The target is an acyl carrier protein from Alphaproteobacteria, one of a family of small proteins that hold growing acyl chains. The site lies mostly on helices and takes in the N-terminus and a short loop. The binder is an antibody Fv, with VH and VL each numbered sequentially.

Target: MSADNVFQRLSQVISRELGCDISDIHRDTSADDIDGWDSLAHARLILKIEEVFDLRLPGDKLFELDNVGDLVVLVSDAQG

Starting design: VH: QVQLQQWGAGLLKPSETLSLTCGVYGEIDYNLLYSWVRQPPGKRLEWIGEIFGSSSTEYHPSLKSRVTISLDMSKNQFSLNLTSVTAADTAVYFCARQANDPNLPFGPWGQGTLVTVSS VL: DIQMTQSPSFVSASVGDRVTITCRASQGINSMLAWYQQKPGKAPKLVIYAASNLQSGVPSRFSGSGSGTEFTLTISSLQPEDFATYYCQHYRGHISFGQGTKLEIK

A model of the two together, with the target as the first chain:
């Protein structure tokens, strides 16, 4: 899956799980930019992302993400 | 514009596999969500699952162990397989497309296929 | 998962009446709600999206309102072709539909 397709799918998942407008999600969007994206929501979102992409993300990197673009890279790397 | 047309066998015996195909006609965008929804007679619509691209799926938890949705880009078709059917799986099955914004609802829809699981 | 509850389950009304149907979500869904019209043997037809936006080609007598957990669909002057079952649908998390409201013409 290309990085652009990963971003589109991540945006769909984030929008659905957090209840935000997908047009507000960009690669430079941070958790602080989205209402309700606290640590509990982040953990739930990661579990959903792992389900939707059928993969496991490295746990040590999950709390070092600055924005959605970093998440795109992390998912793309996990896909191989 | 874009039209969805679906086909597949409408009469099954218990334990068989339901198999439906949805063809996408017109201007095709493979970066959209493709979904299956069912409606048991006289009951509410139930979302079954979705596929994005050729590999990213999400299924309703109650069906996840029995359902597979796949996309064939060379034929512009996506399919539903539901294994080990019982009478509870009797429903009208619809394919549907969703825009590249999950905040937008389904459309267009396929014409619907009644699937009956006999005893 | 978020449960959707519609009321009333049935409406019997005359042509020209104003009809209001309510949909309640068990948790907040912002404005991520759609209304569909379904006639027997047909696929659902989108009427309202994002709680209040009228779908192209739908008559202006249809309107939607609400946010958070409580939403309404209103038909300002009922017409014979409006006889149908109406469903709300949320799309936050796992998609689910209300149980429907059957609108019958007296």
């Amino acid at each position: 899956m290309s990085a652009d397709n990963v971003f589109q799918r991540l945006s769909q998942v984030i929008s659905r799980e957090l209840g935000c407008d997908i047009s507000d999600i960009h690669r430079d969007t941070s958790a602080d930019d989205i209402d309700g994206w606290d640590s509990l929501a982040h953990a739930r979102l990661i579990l959903k992302i792992e389900e939707v992409f059928d993969l496991r993300l490295p746990g040590d990197k999950l709390f070092e993400l600055d924005n959605v673009g970093d998440l795109v890279v992390l998912v793309s790397d996990a896909q191989g | 514009q874009v039209q969805l047309q679906q086909w597949g066998a409408g009469l099954l015996k218990p334990s068989e596999t339901l198999s439906l195909t949805c063809g996408v006609y017109g201007e095709i965008d493979y970066n959209l969500l493709y979904s299956w929804v069912r409606q048991p007679p006289g009951k509410r619509l139930e979302w079954i699952g979705e596929i994005f691209g050729s590999s990213s799926t999400e299924y309703h938890p109650s069906l996840k162990s029995r359902v597979t949705i796949s996309l064939d880009m060379s034929k512009n078709q996506f399919s539903l397989n539901l294994t080990s059917v019982t009478a509870a799986d009797t429903a009208v099955y619809f394919c549907a497309r969703q825009a590249n914004d999950p905040n937008l609802p389904f459309g267009p829809w396929g014409q619907g296929t009644l699937v009956t699981v006999s005893s | 998962d978020i449960q959707m509850t519609q009321s009333p389950s049935f409406v019997s009304a005359s042509v020209g009446d104003r009809v209001t149907i309510t949909c309640r979500a068990s948790q907040g869904i912002n404005s991520m709600l759609a209304w569909y019209q379904q006639k027997p043997g047909k696929a659902p037809k989108l009427v309202i999206y994002a709680a209040s936006n009228l779908q192209s080609g739908v008559p202006s007598r249809f309107s939607g309102s609400g946010s958070g957990t409580e939403f309404t669909l209103t038909i300002s002057s009922l017409q014979p072709e409006d006889f149908a079952t109406y469903y709300c649908q949320h799309y936050r998390g796992h998609i689910s539909f209300g149980q429907g409201t059957k609108l019958e013409i007296k």

Every structure and binding effect here is a prediction from evaluating modelled interfaces, and none is measured. Each candidate is made from and compared with the parent, the best design so far.

## VH S56Q

Q: VH Ser56, in CDR-H2, rests against the target's Arg9 and hydrogen-bonds to it and to the Val52 backbone. What does S56Q do?

A: Predicted affinity decreases, and the parent stays. The model cannot place this candidate reliably. Glutamine may be too long to make serine's close-range bonds.

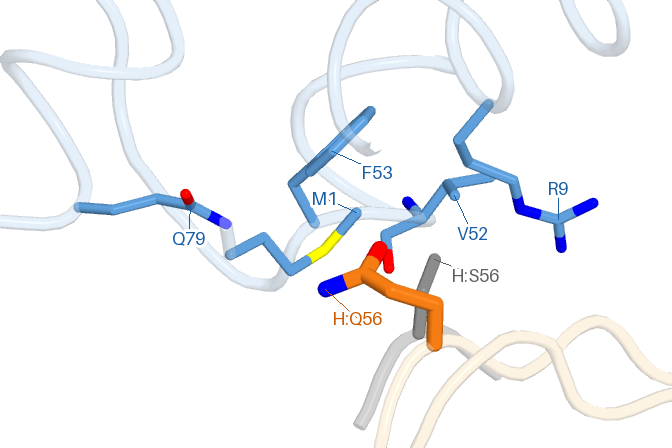
VH S56Q near target Arg9, Val52 and Phe53, with the old side chain gray, the new one orange and target residues blue. Each close-up shows one of several predicted models, with close polar atoms joined by dashes; some don't hold up in repeat predictions, and the text doesn't count them.

## VH F52L

Q: VH Phe52, in CDR-H2, lies against the target's Met1, Asn5, Gln8, Arg9 and Gln12. How does F52L fare?

A: The candidate is predicted to bind far more weakly and is dropped. Its position on the target is uncertain. Leucine is still hydrophobic, but probably cannot cover this stretch as a flat ring does.

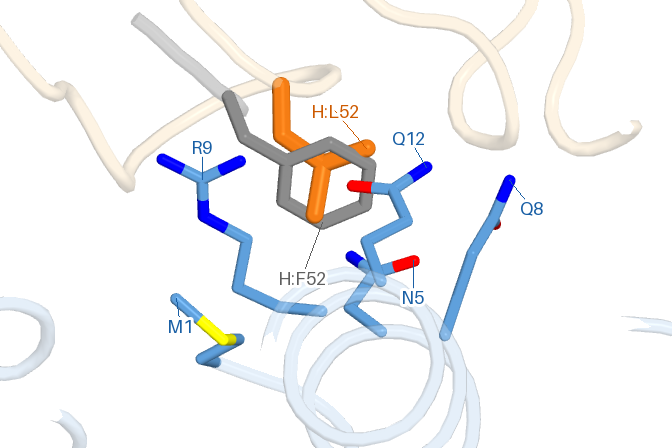
VH F52L with target Met1, Asn5, Gln8, Arg9 and Gln12.

## VH N100M

Q: VH Asn100, in CDR-H3, only grazes the target's Gln8, Gln12 and Ile22. What follows from N100M?

A: A large predicted loss, so asparagine stays. No dependable pose emerges. Such light contacts don't explain the loss, though methionine might crowd the interface or disturb the loop.

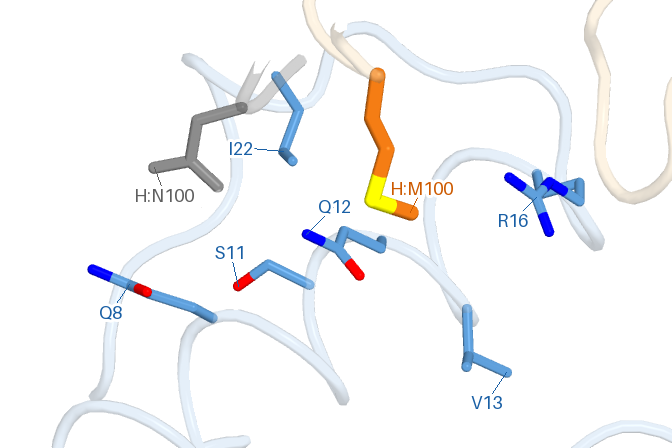
VH N100M overlaid on the parent's pose, near target Gln8, Gln12 and Ile22.

## VH N103D

Q: VH Asn103, in CDR-H3, hydrogen-bonds to the target's Ser15 and the Cys20 backbone. What happens with N103D?

A: Predicted affinity is about the same, and the parent stays. Asp103 makes no lasting contact, and VH Leu33 leaves target Gln12. Meanwhile VL Asn30 and Met32 gain packing on target Gly19 and Ser15, respectively, which may compensate.

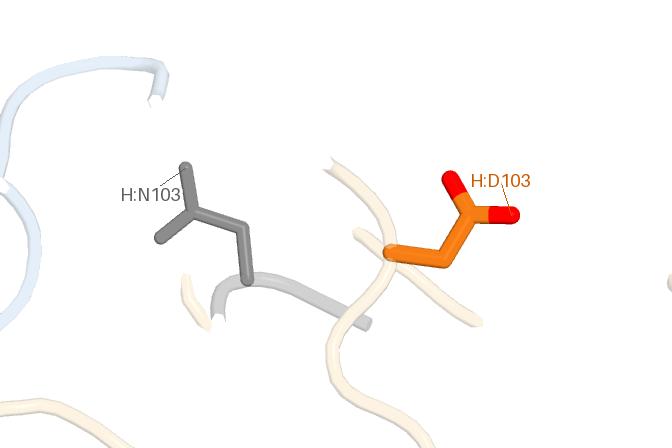
VH N103D, with the parent overlaid on the candidate's pose.

## VH D101L

Q: VH Asp101, in CDR-H3, touches the target's Ile22 and sits near the like-charged Asp21. What does D101L bring?

A: The candidate is about as likely to bind, by the model, and is not kept. Leu101 finds no consistent contact, and VH Glu58 loses its packing on target Val52. Relief from repulsion may be offset by lost packing.

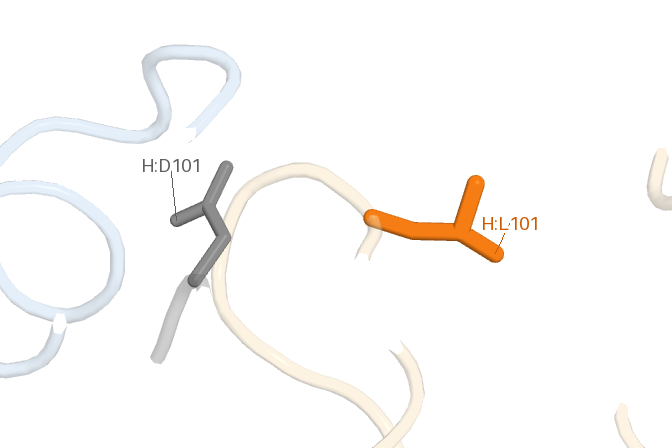
VH D101L, with the parent overlaid on the candidate's pose.

## VH G53N

Q: VH Gly53, in CDR-H2, has no regular contact with the target. How does G53N compare?

A: Predicted affinity increases, and this candidate becomes the parent. Asn53 lies against target Asn5 and hydrogen-bonds to it. A small amide seems to reach a polar partner that glycine cannot.

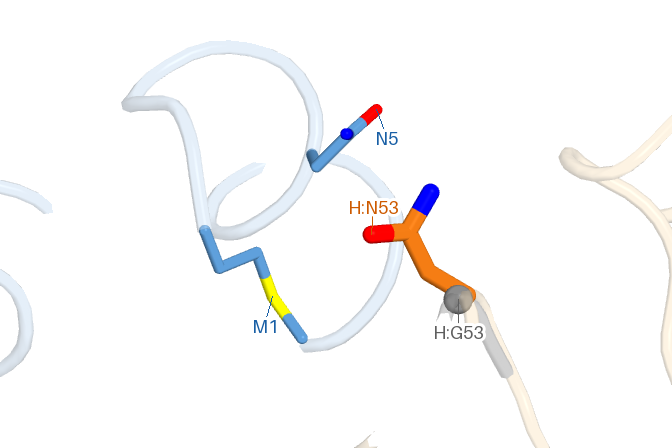
VH G53N with target Met1 and Asn5.

## VH P102N

Q: In this parent, VH Pro102 of CDR-H3 sits against the target's Gln12 and Arg16. What is the effect of P102N?

A: The candidate is predicted to bind more tightly and takes over as parent. Asn102 only brushes target Asp21, Ile22 and Ser23. However, VH Asn31 gains a hydrogen bond to target Asn5, and VH Asp101 moves away from target Ile22 and the repelling Asp21. The benefit is probably indirect, with the loop settling differently once proline is gone.

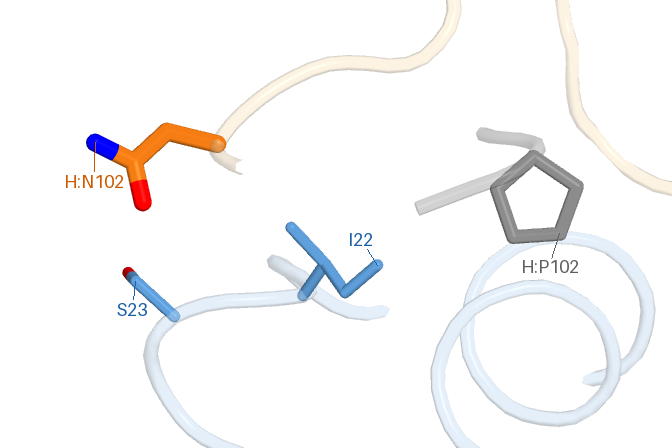
VH P102N near target Ile22 and Ser23, with the parent overlaid on the candidate's pose.

## VL G93K

Q: VL Gly93, in CDR-L3, forms a backbone-to-backbone hydrogen bond with the target's Arg16. What comes of G93K?

A: Predicted affinity decreases sharply, so glycine stays. Lys93 keeps the bond and packs against target Glu17, but its charge comes near target Arg44, and VH Glu58 loses packing on target Lys48. Repulsion and added bulk are plausible causes.

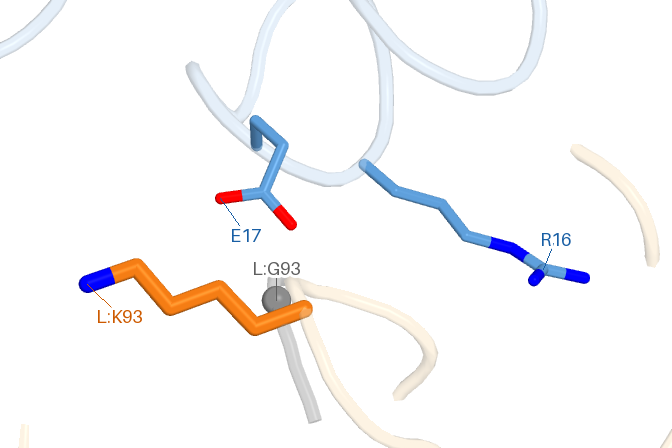
VL G93K with target Arg16 and Glu17.

## VH E58W

Q: VH Glu58, in CDR-H2, forms salt bridges with the target's Arg16 and Lys48, packs against Lys48 and Val52, and sits near the acidic Glu17 and Glu51. Where does E58W lead?

A: To a predicted gain, and a new parent. Trp58 spreads over target Val13, Arg16, Glu17, Lys48 and Val52. Elsewhere, the VH Asn31 backbone bonds to target Gln12, VH Asn53 meets target Met1, and VL Asn30 packs against target Gly19. Covering the valines and the hydrocarbon stems of the charged residues, with no acid repulsion, apparently outweighs the salt bridges.

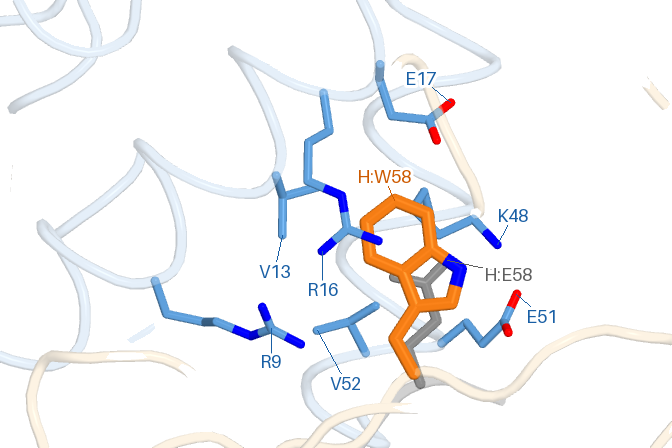
VH E58W with target Val13, Arg16, Glu17, Lys48, Glu51 and Val52.

## VH P105V

Q: VH Pro105, in CDR-H3, makes no sustained contact with the target. What does P105V do?

A: The candidate is far less likely to bind, by the model, and is set aside. Val105 makes no sustained contact either, but the binder shifts. VH Glu50 loses its salt bridge to target Arg9, and VH Asn31 and Leu33 lose packing on target Gln8 and Gln12. New CDR-H2 contacts with target Glu17, Lys48 and Val52 do not make up for it. This proline probably holds the loop in shape.

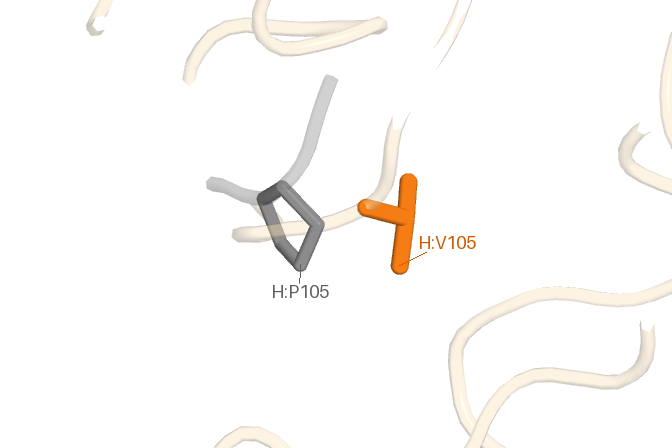
A close-up of VH P105V.

## VH S56R

Q: VH Ser56 still bonds to the target's Arg9 and the Val52 backbone. How does S56R fare?

A: The predicted loss is large, and serine stays. The model settles on no clear pose. Like glutamine, arginine is probably too long here, and it may also repel target Arg9.

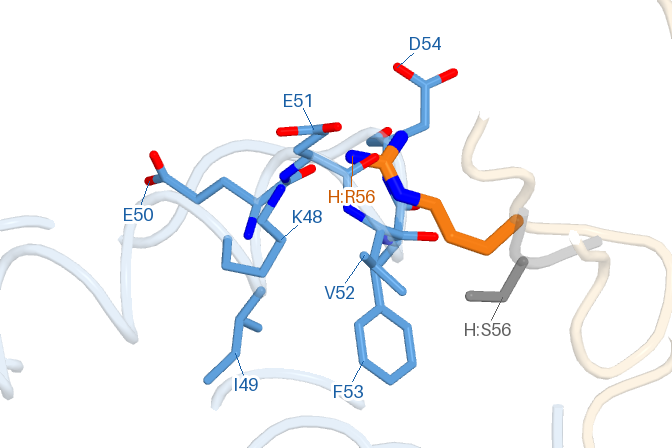
VH S56R overlaid on the parent's pose, near target Glu51, Val52 and Phe53.

## VH L33H

Q: VH Leu33, in CDR-H1, rests on the target's Gln12. What happens with L33H?

A: The candidate is predicted to bind much more weakly and is not kept. Its placement is unreliable, so any reason is tentative: a rigid, polar ring may fit poorly where leucine packs.

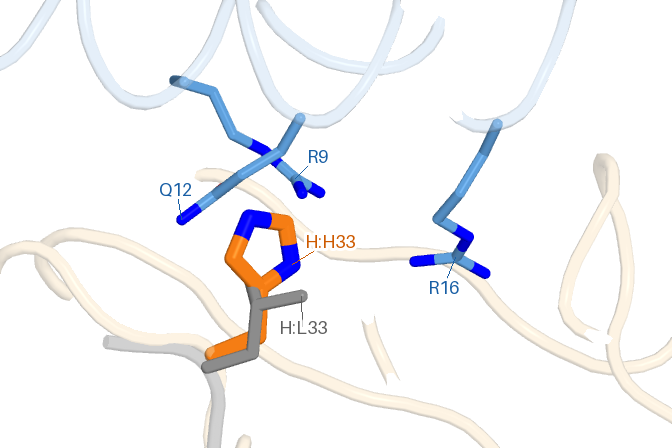
VH L33H overlaid on the parent's pose, with target Arg9, Gln12 and Arg16.

## VH N53L

Q: VH Asn53 now lies against the target's Met1. What follows from N53L?

A: Predicted affinity decreases steeply, and asparagine stays. The model offers no trustworthy pose. Glycine and asparagine both adopt turn geometries that leucine disfavors, so loop shape may matter here alongside polarity.

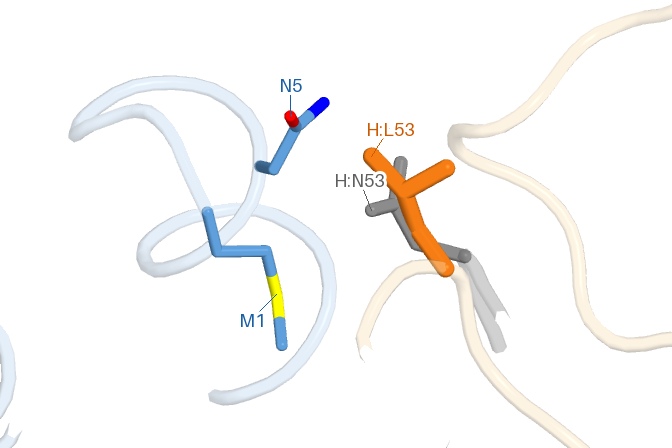
VH N53L overlaid on the parent's pose, with target Met1 and Asn5.

## VH W58Y

Q: VH Trp58 covers the target's Val13, Arg16, Glu17, Lys48 and Val52. How does W58Y compare?

A: It brings a large predicted loss, leaving the parent in place. Tyr58 packs against target Arg16, Lys48, Glu51 and Val52 and hydrogen-bonds to Lys48, but misses Val13 and Glu17. VH Asn100 gains a bond to target Gln8, while VH Asn31 loses its hold on Gln8 and Gln12, and VH Gln98 its bond to Gln12. The smaller ring seems to seat the binder less well.

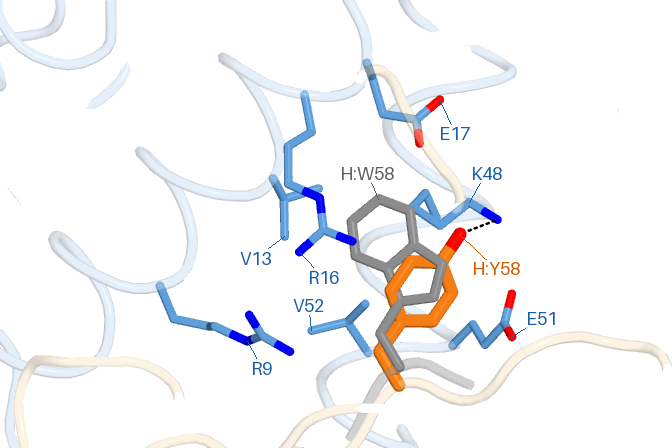
VH W58Y with target Val13, Arg16, Glu17, Lys48, Glu51 and Val52.

## VH N102D

Q: VH Asn102 just skims the target's Ile22 and Ser23. What does N102D bring?

A: Predicted affinity hardly moves, and asparagine stays. Asp102 skims the same residues, suggesting that this peripheral spot accepts either small polar side chain.

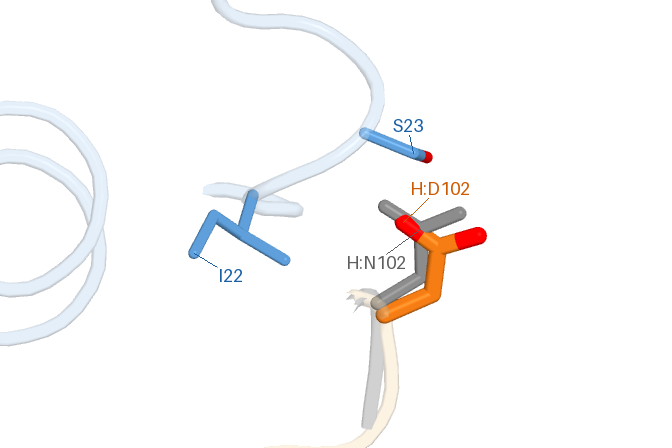
VH N102D with target Ile22 and Ser23.

## VH T57E

Q: VH Thr57, in CDR-H2, lightly touches the target's Arg9 and Val52. What is the effect of T57E?

A: The candidate is predicted to bind about as well as the parent, which stays. Glu57 makes the same faint contacts and no salt bridge with Arg9, so its charge probably adds little.

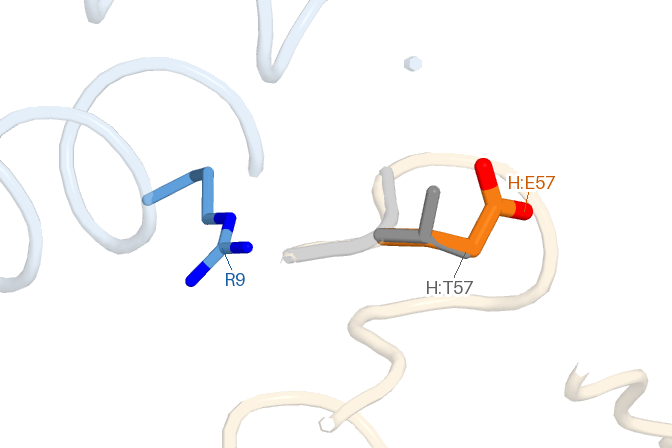
VH T57E with target Arg9.

## VH N31D

Q: VH Asn31, in CDR-H1, hydrogen-bonds to the target's Asn5, packs against Gln8, and bonds to Gln12 through its backbone. What comes of N31D?

A: By the model, the candidate is much less likely to bind, and it is dropped. Asp31 keeps the backbone bond and gains a salt bridge to target Arg9, but loses Asn5 and Gln8. Arg9 already pairs with VH Glu50, so another acid may be worth less than the amide's contacts.

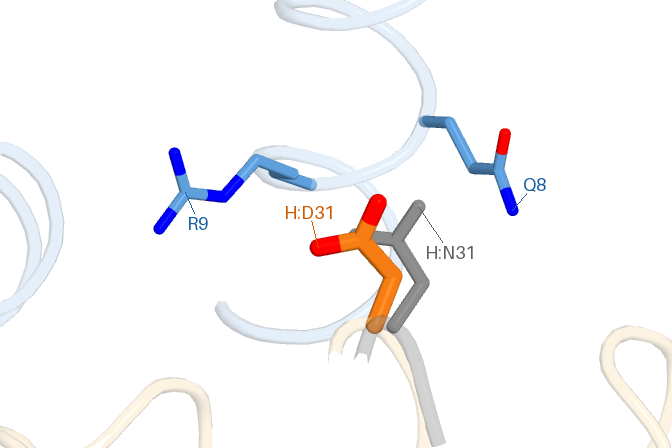
VH N31D with target Gln8 and Arg9, with the parent overlaid on the candidate's pose.

## What this target wants

The best design carries VH G53N, P102N and E58W. It is predicted to bind far more tightly than the starting design, and the model is confident of its interface.

Final design: VH: QVQLQQWGAGLLKPSETLSLTCGVYGEIDYNLLYSWVRQPPGKRLEWIGEIFNSSSTWYHPSLKSRVTISLDMSKNQFSLNLTSVTAADTAVYFCARQANDNNLPFGPWGQGTLVTVSS VL: DIQMTQSPSFVSASVGDRVTITCRASQGINSMLAWYQQKPGKAPKLVIYAASNLQSGVPSRFSGSGSGTEFTLTISSLQPEDFATYYCQHYRGHISFGQGTKLEIK

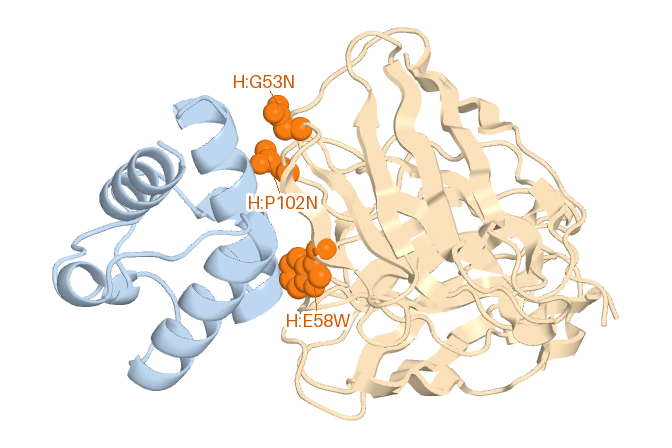
The final complex, with the target pale blue, the binder pale orange and the changed side chains as orange spheres.

The predictions favor broad aromatic rings in CDR-H2: VH Phe52 over the target's N-terminal stretch, and VH Trp58 across target Val13, Arg16 and Val52. They also favor a small hydrogen-bonding serine at VH 56, neutral amides at VH 31 and 53, leucine at VH 33, and glycine at VL 93. In CDR-H3 they prefer Asn100, Pro105, and a small polar residue over proline at 102.

Other modelled contacts go untested. VH Glu50 pairs with target Arg9 and Arg16, VH Lys64 pairs with target Glu51, VH Gln98 and Leu104 meet target Gln12, and VL Asn30, Met32 and Arg92 gather around target Gly19.

The changes tried at VH 57, 101 and 103 make little predicted difference. The predictions argue against smaller side chains at VH 52 or 58, longer ones at VH 56, positive charge near target arginines, and trading the amide contacts of VH Asn31 for a salt bridge.